The target was YcnE from Acetonema longum.

Target sequence: MIVVHAKSKIKPECIEAFLEQAEIVIRATRAEAGCISYQLMADTVSNDSFMFVEEWTDREALDRHFKTPHFAAFGSTVKDMRLDRSVKVFQAEEIKI

Starting minibinder sequence: SLSAAEKQALRERTKELLIIIIETMTRLQVLEEEKKTSKAAKEEYERAEKILAPYEAEFKENLAILIAANR

The predicted pose of the binder on its target:
């Protein structure tokens, strides 16, 4: 399983627009084959900070996602809204407790 | 300046435009190989390209207005 943590710090005036655009990319991404989960999380302490939390079946599914029109459109739209970003990608297995 | 109603209408239009842009980009992606050997596919590709540019321009303009309203 592939896990992605994609963090963004967003310009205050852009937050409303960023969230509106995120809704569209989330709905489109959740329909992709190999998307296990895809959601945007807000930092309750830092109101300009958000993280996409993603789970993909394998690396091939993630690579296909990067080639989608909705990923390209979102990236192009929000690139100038960010003050900062970082992305971490993990190979992981779920441990049942 | 924008009223609350005008801002909401602009937000709804802007979301609609993004959906159209994504759909048009998807159509262009599907046609990319076919246009090399089909006149009909090439004509559809060129028509979709012509449609995409003005939708992208309106989308960017609307987004800039919405962002400016929040400053």
């Amino acid at each position: 399983m592939i896990v992605v943590h994609a963090k963004s710090k967003i310009k205050p005036e852009c937050i409303e627009a960023f969230l509106e655009q995120a809704e569209i990319v989330i709905r489109a991404t959740r329909a992709e084959a190999g998307c296990i989960s895809y959601q945007l999380m807000a930092d309750t302490v830092s109101n300009d900070s958000f993280m996409f939390v993603e789970e993909w079946t394998d690396r091939e599914a993630l690579d296909r996602h990067f080639k989608t029109p909705h990923f390209a459109a979102f990236g192009s739209t929000v690139k100038d809204m960010r003050l900062d970003r970082s992305v971490k990608v993990f190979q992981a297995e779920e441990i049942k407790i | 300046s924008l009223s609350a109603a005008e801002k909401q209408a602009l937000r709804e239009r802007t979301k609609e435009l993004l959906i159209i842009i994504i759909e048009t980009m998807t159509r262009l992606q599907v046609l990319e190989e076919e246009k090399k050997t089909s006149k009909a596919a090439k004509e559809e590709y060129e028509r979709a390209e012509k449609i995409l540019a003005p939708y992208e321009a309106e989308f960017k303009e609307n987004l800039a207005i919405l962002i400016a309203a929040n400053r």

All structures and effects on binding described here came from computational prediction, not from experiment.

The first candidate combined Ile22→Glu and Ile67→Thr in the binder, and the modelled interface deteriorated sharply. Ile22, in the first helix, had rested against target His70, and Ile67, in the second, against target Glu13 and Cys14. With both made polar, no reliable binding arrangement emerged, though the blame could not be apportioned.

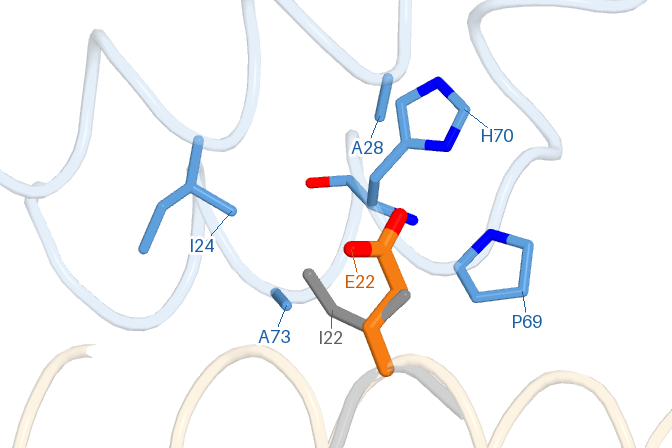
Ile22→Glu, overlaid on the parent's pose near target Pro69 and His70, with the old side chain gray, the new one orange and target residues blue. Here and below, any dashes link polar atoms that lie close in one sampled model; the text goes by what most predictions agree on, which may be fewer bonds.

Ile67→Leu alone was computed to be highly unfavorable, and the binder could no longer be placed with confidence. Leucine is as hydrophobic as isoleucine but branches farther from the backbone, so the fit against target Glu13 and Cys14 probably depended on shape.

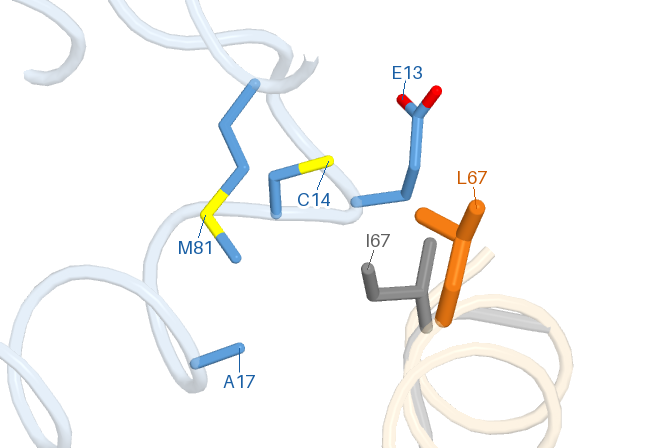
Ile67→Leu, overlaid on the parent's pose near target Glu13, Cys14 and Met81.

Next came Lys7→Arg with Thr24→Ile, both in the first helix, and the modelled interface improved. Lys7 had formed a salt bridge with target Glu16, whereas Arg7 held no consistent contact, and neither did binder position 24 before or after. Elsewhere, binder Leu18 reached target Gln21, and binder Ile19 reached target Ile24. The helix may have settled more closely, but neither replacement could be credited separately. This candidate became the parent sequence.

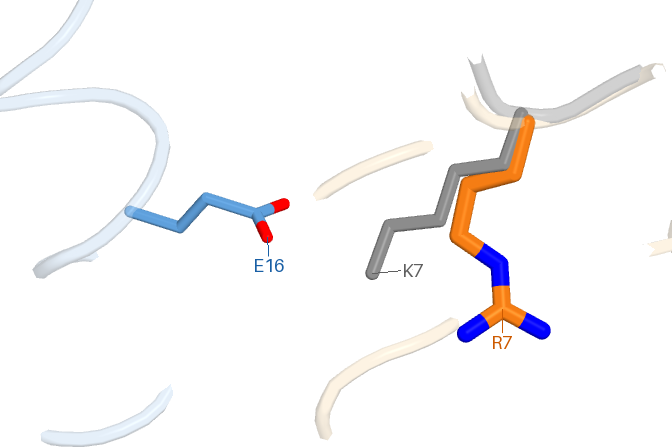
Lys7→Arg, shown with target Glu16.

Glu43→Ala left predicted binding essentially unchanged. Neither side chain engaged the target from this spot in the second helix, and the parent sequence was kept.

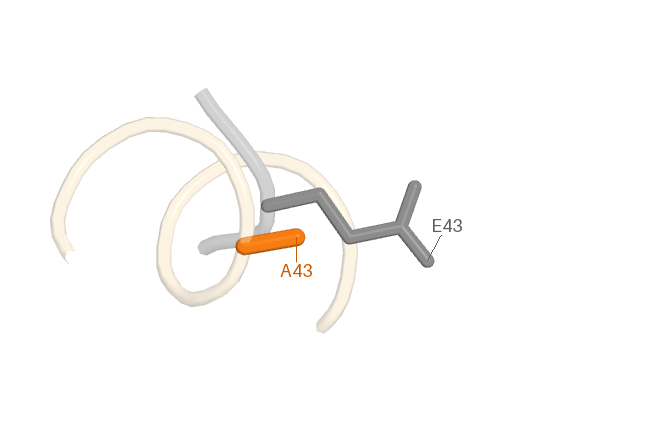
Glu43→Ala, with no target residue close enough to draw.

Arg11→Leu was predicted to destabilize the complex severely. From the first helix, arginine had lain against target Glu16 and Glu20 and formed salt bridges with both. Leucine touched target Glu16 and Ala17 but offered no charge, a likely handicap on this acidic patch. Farther along, binder Met25 lost target Pro69.

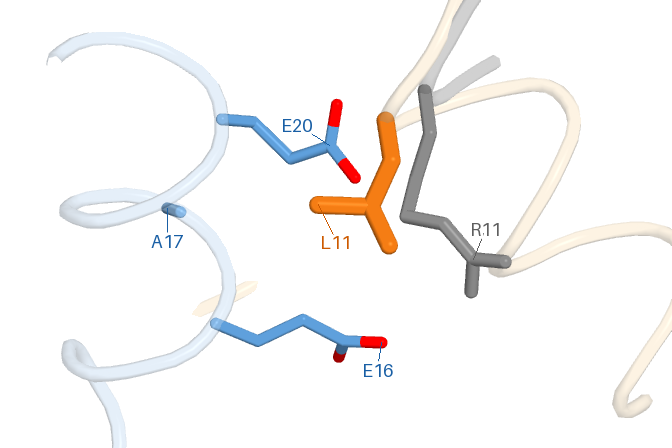
Arg11→Leu, shown with target Glu16, Ala17 and Glu20.

A candidate carrying Arg11→Gln and Ile22→Lys was far inferior by the score and had no dependable pose. It removed the charge facing target Glu16 and Glu20 while putting a charge in place of the hydrophobic contact with target His70. Either could have contributed.

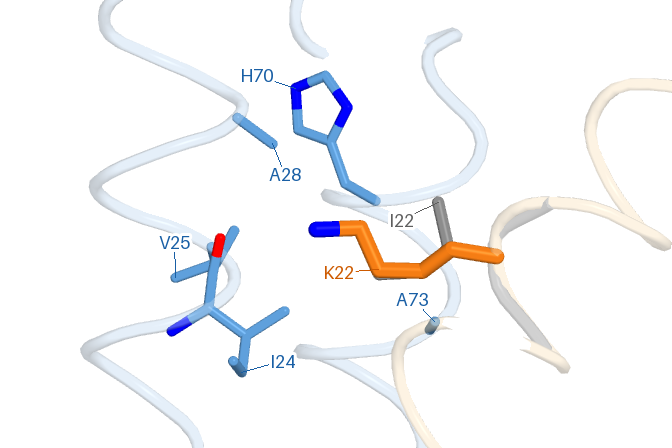
Ile22→Lys, overlaid on the parent's pose near target Ile24, His70 and Ala73.

With Leu18→Trp, in the middle of the first helix, the modelled interface deteriorated greatly. Leucine had nestled against target Gln21 and Ile24; tryptophan kept Ile24 and reached His70 and Ala73. Binder Ile22 gained target Pro69, but binder Arg11 no longer lay against target Glu16, and binder Lys15 lost both its contact with target Glu20 and its salt bridge to Glu23. The bulky ring appeared to shift the helix away from its acidic partners.

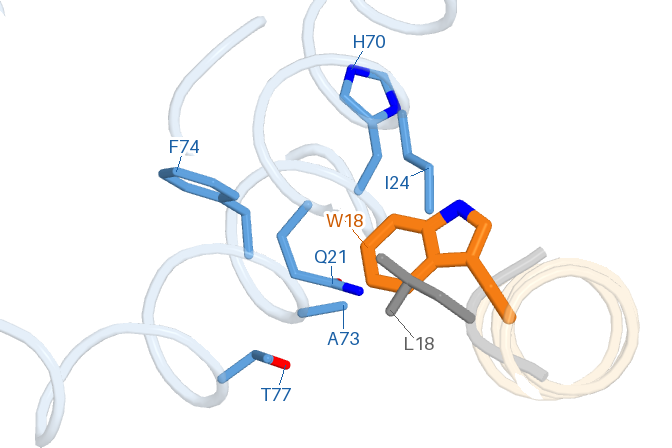
Leu18→Trp, shown with target Gln21, Ile24, His70 and Ala73.

Leu18→Val together with Leu63→Tyr was predicted to weaken binding drastically, leaving the binder's position uncertain. Valine may have been too short for target Gln21 and Ile24, or tyrosine too large where Leu63, in the second helix, had met target Met81. The pair could not distinguish these explanations.

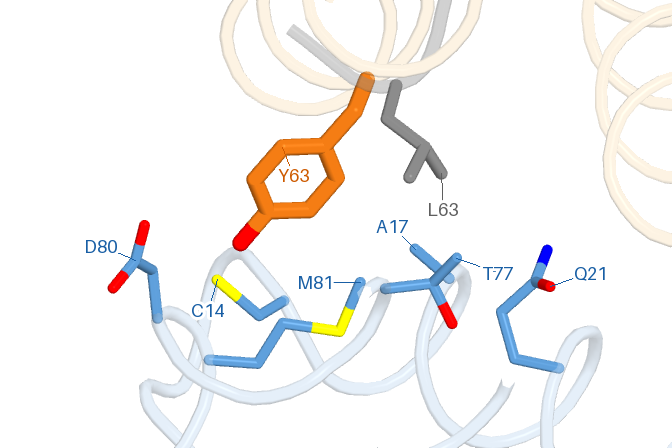
Leu63→Tyr, shown with target Gln21, Thr77 and Met81.

Met25→Trp was computed to be very unfavorable, and no convincing complex formed in the model. The flexible methionine had extended from the first helix over target Pro69 and Ala73, where a rigid double ring was presumably hard to accommodate.

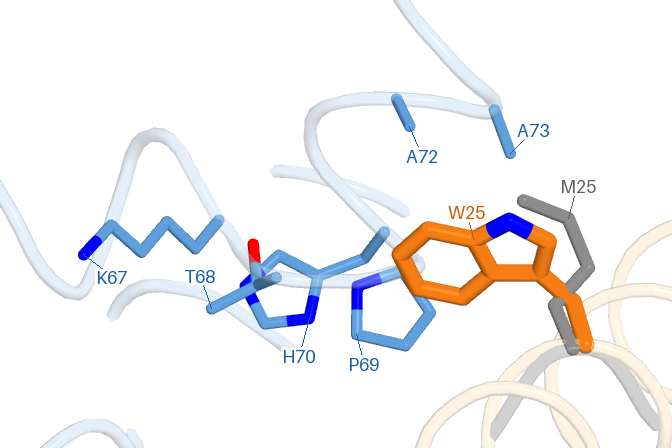
Met25→Trp, overlaid on the parent's pose near target Pro69 and Ala73.

Arg11→Gln, now on its own, was predicted to weaken binding, though less than leucine had. Glutamine hydrogen-bonded to target Glu16 and Glu20 and stayed against Glu20, while binder Asn70 gained a hydrogen bond to the backbone of target Glu13. The series suggested that neutral hydrogen bonds only partly made up for arginine's salt bridges.

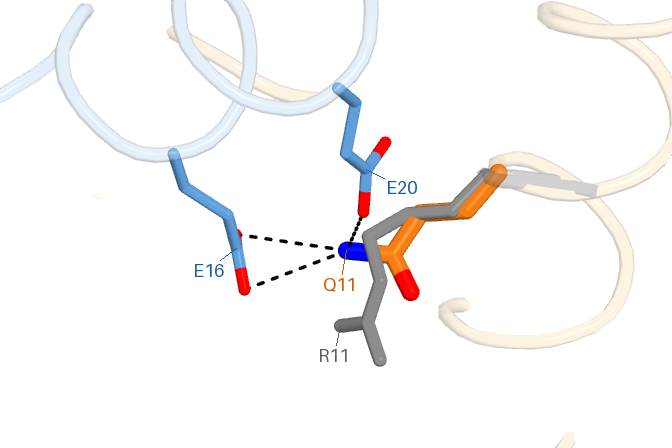
Arg11→Gln, shown with target Glu16 and Glu20.

Phe59→Leu with Asn70→Gln, both in the second helix, was about level with the parent sequence by the score. Leucine kept phenylalanine's contact with target Thr77 but lost Gln21. Glutamine still touched target Glu13 and added a hydrogen bond to Glu16. Binder Leu18 gained target Ala73, while binder Arg11 ceased to lie against target Glu16. Gains and losses may have cancelled, and neither replacement was retained.

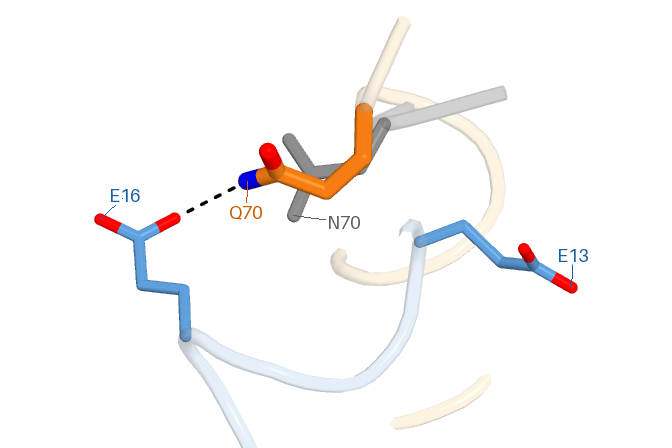
Asn70→Gln, shown with target Glu13 and Glu16.

Lys15→Tyr was predicted to destabilize the complex greatly, and the model found no trustworthy placement. Lysine had run from the first helix along target Glu20 and formed a salt bridge with Glu23. A neutral, bulky ring probably suited this acidic stretch poorly.

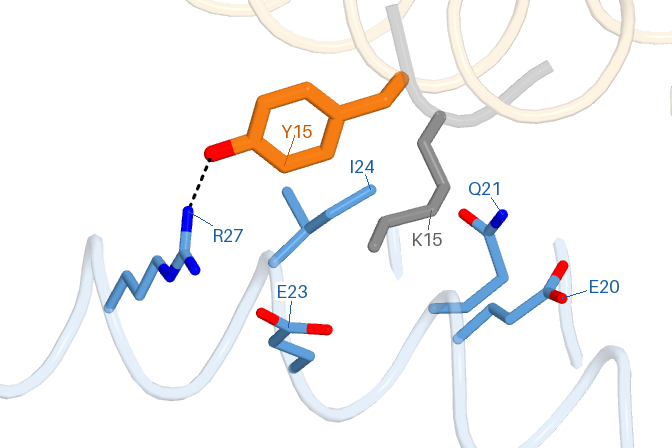
Lys15→Tyr, shown with target Glu20, Glu23 and Ile24.

When Leu18→Asp was paired with Arg71→Ile, the modelled interface deteriorated so badly that no pose was credible. Aspartate put a charge where leucine had covered target Gln21 and Ile24, and isoleucine could not reproduce the salt bridge from the binder's tail to target Glu13. Both were plausible liabilities, but they were not separated.

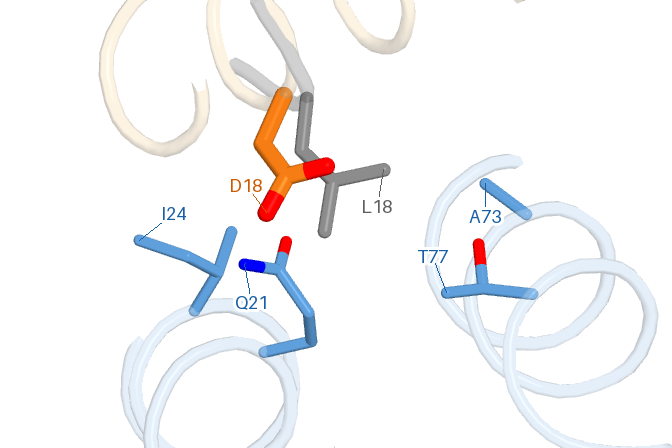
Leu18→Asp, overlaid on the parent's pose near target Gln21 and Ile24.

Leu63→Phe was far inferior by the score, again without a well-defined pose. Like the earlier tyrosine, it placed a ring where leucine had met target Met81. With no hydroxyl or second replacement involved, bulk or shape seemed the likeliest problem.

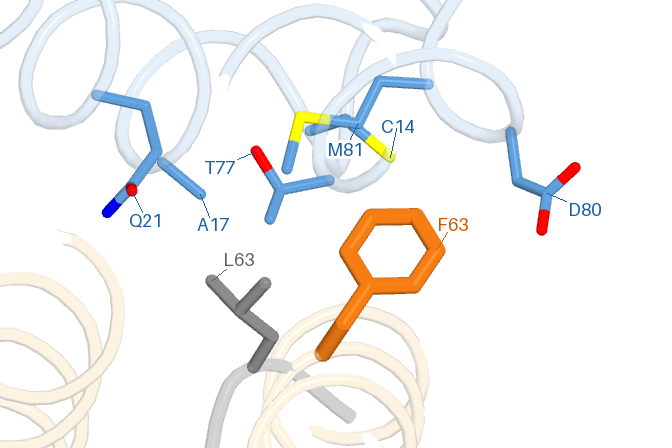
Leu63→Phe, shown with target Gln21, Thr77 and Met81.

Gln29→His, farther along the first helix, was computed to be unfavorable. Histidine preserved the contact with target Pro69 but lost glutamine's hydrogen bond to the backbone of target Lys67, and binder Met25 slipped off Pro69. The flexible amide was probably better placed to reach that backbone than the ring.

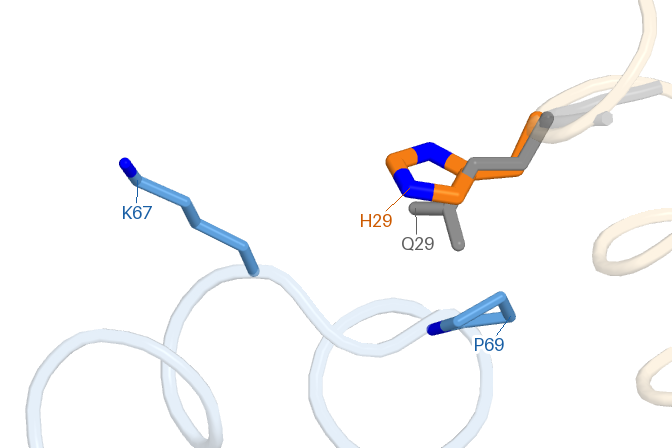
Gln29→His, shown with target Lys67 and Pro69.

Phe59→His was predicted to strengthen binding. Phenylalanine had simply leaned on target Gln21 and Thr77; histidine kept Thr77 and hydrogen-bonded to Gln21. Binder Leu18 also gained target Ala73, binder Leu63 reached target Gln21, and binder Asn70 hydrogen-bonded to the backbone of target Glu13. A polar ring apparently suited this polar site, supplying a bond that neither phenylalanine nor leucine could. This candidate became the parent sequence.

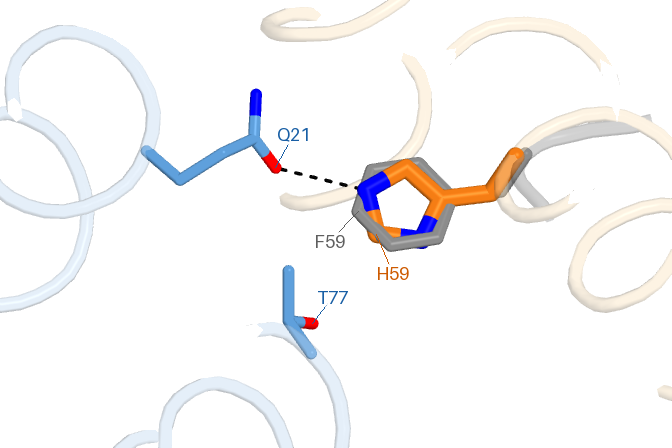
Phe59→His, shown with target Gln21 and Thr77.

Glu49→Gln was computed to be roughly neutral. This position in the second helix had no lasting contact with the target in either form, and the replacement was not carried forward.

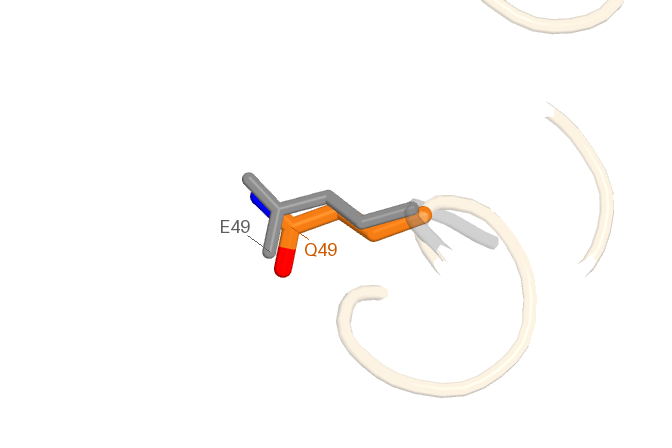
Glu49→Gln, with no target residue close enough to draw.

The best design therefore carried Lys7→Arg, Thr24→Ile and Phe59→His. It was far superior to the start by the score, and its interface was predicted with confidence. In this model, binder Arg7 did form a salt bridge with target Glu16, although that contact had not been steady when the arginine was introduced.

Final sequence: SLSAAERQALRERTKELLIIIIEIMTRLQVLEEEKKTSKAAKEEYERAEKILAPYEAEHKENLAILIAANR

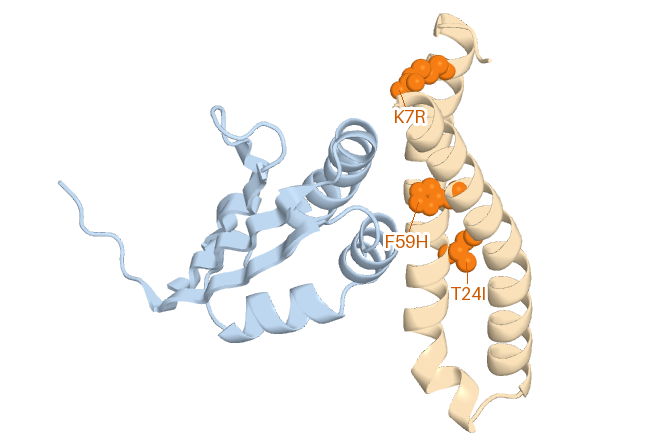
The whole final complex, with the target pale blue, the binder pale orange and side chains that differ from the start as orange spheres.

For this target, the predictions favored positive charge facing its glutamates, above all binder Arg11 against Glu16 and Glu20, and binder Lys15 against Glu20 and Glu23. Binder Arg71 also paired with target Glu13, but was never tested alone.

They also favored closely fitted, non-aromatic hydrophobic side chains: binder Leu18 at target Gln21, Ile24 and Ala73, binder Met25 at target Pro69 and Ala73, binder Leu63 at target Gln21 and Met81, and binder Ile67 at target Glu13 and Cys14. Binder Ile22 covered target His70, though it was only ever replaced alongside another residue. The preferred hydrogen-bonding partners were binder Gln29 for the backbone of target Lys67 and binder His59 for target Gln21.

The changes to avoid, by these predictions, were removing the charge at binder positions 11 or 15, placing large rings at 18, 25 or 63, giving up the hydrogen bond at 29, and even exchanging isoleucine for leucine at 67. The replacements at 43 and 49, away from the target, made little computed difference.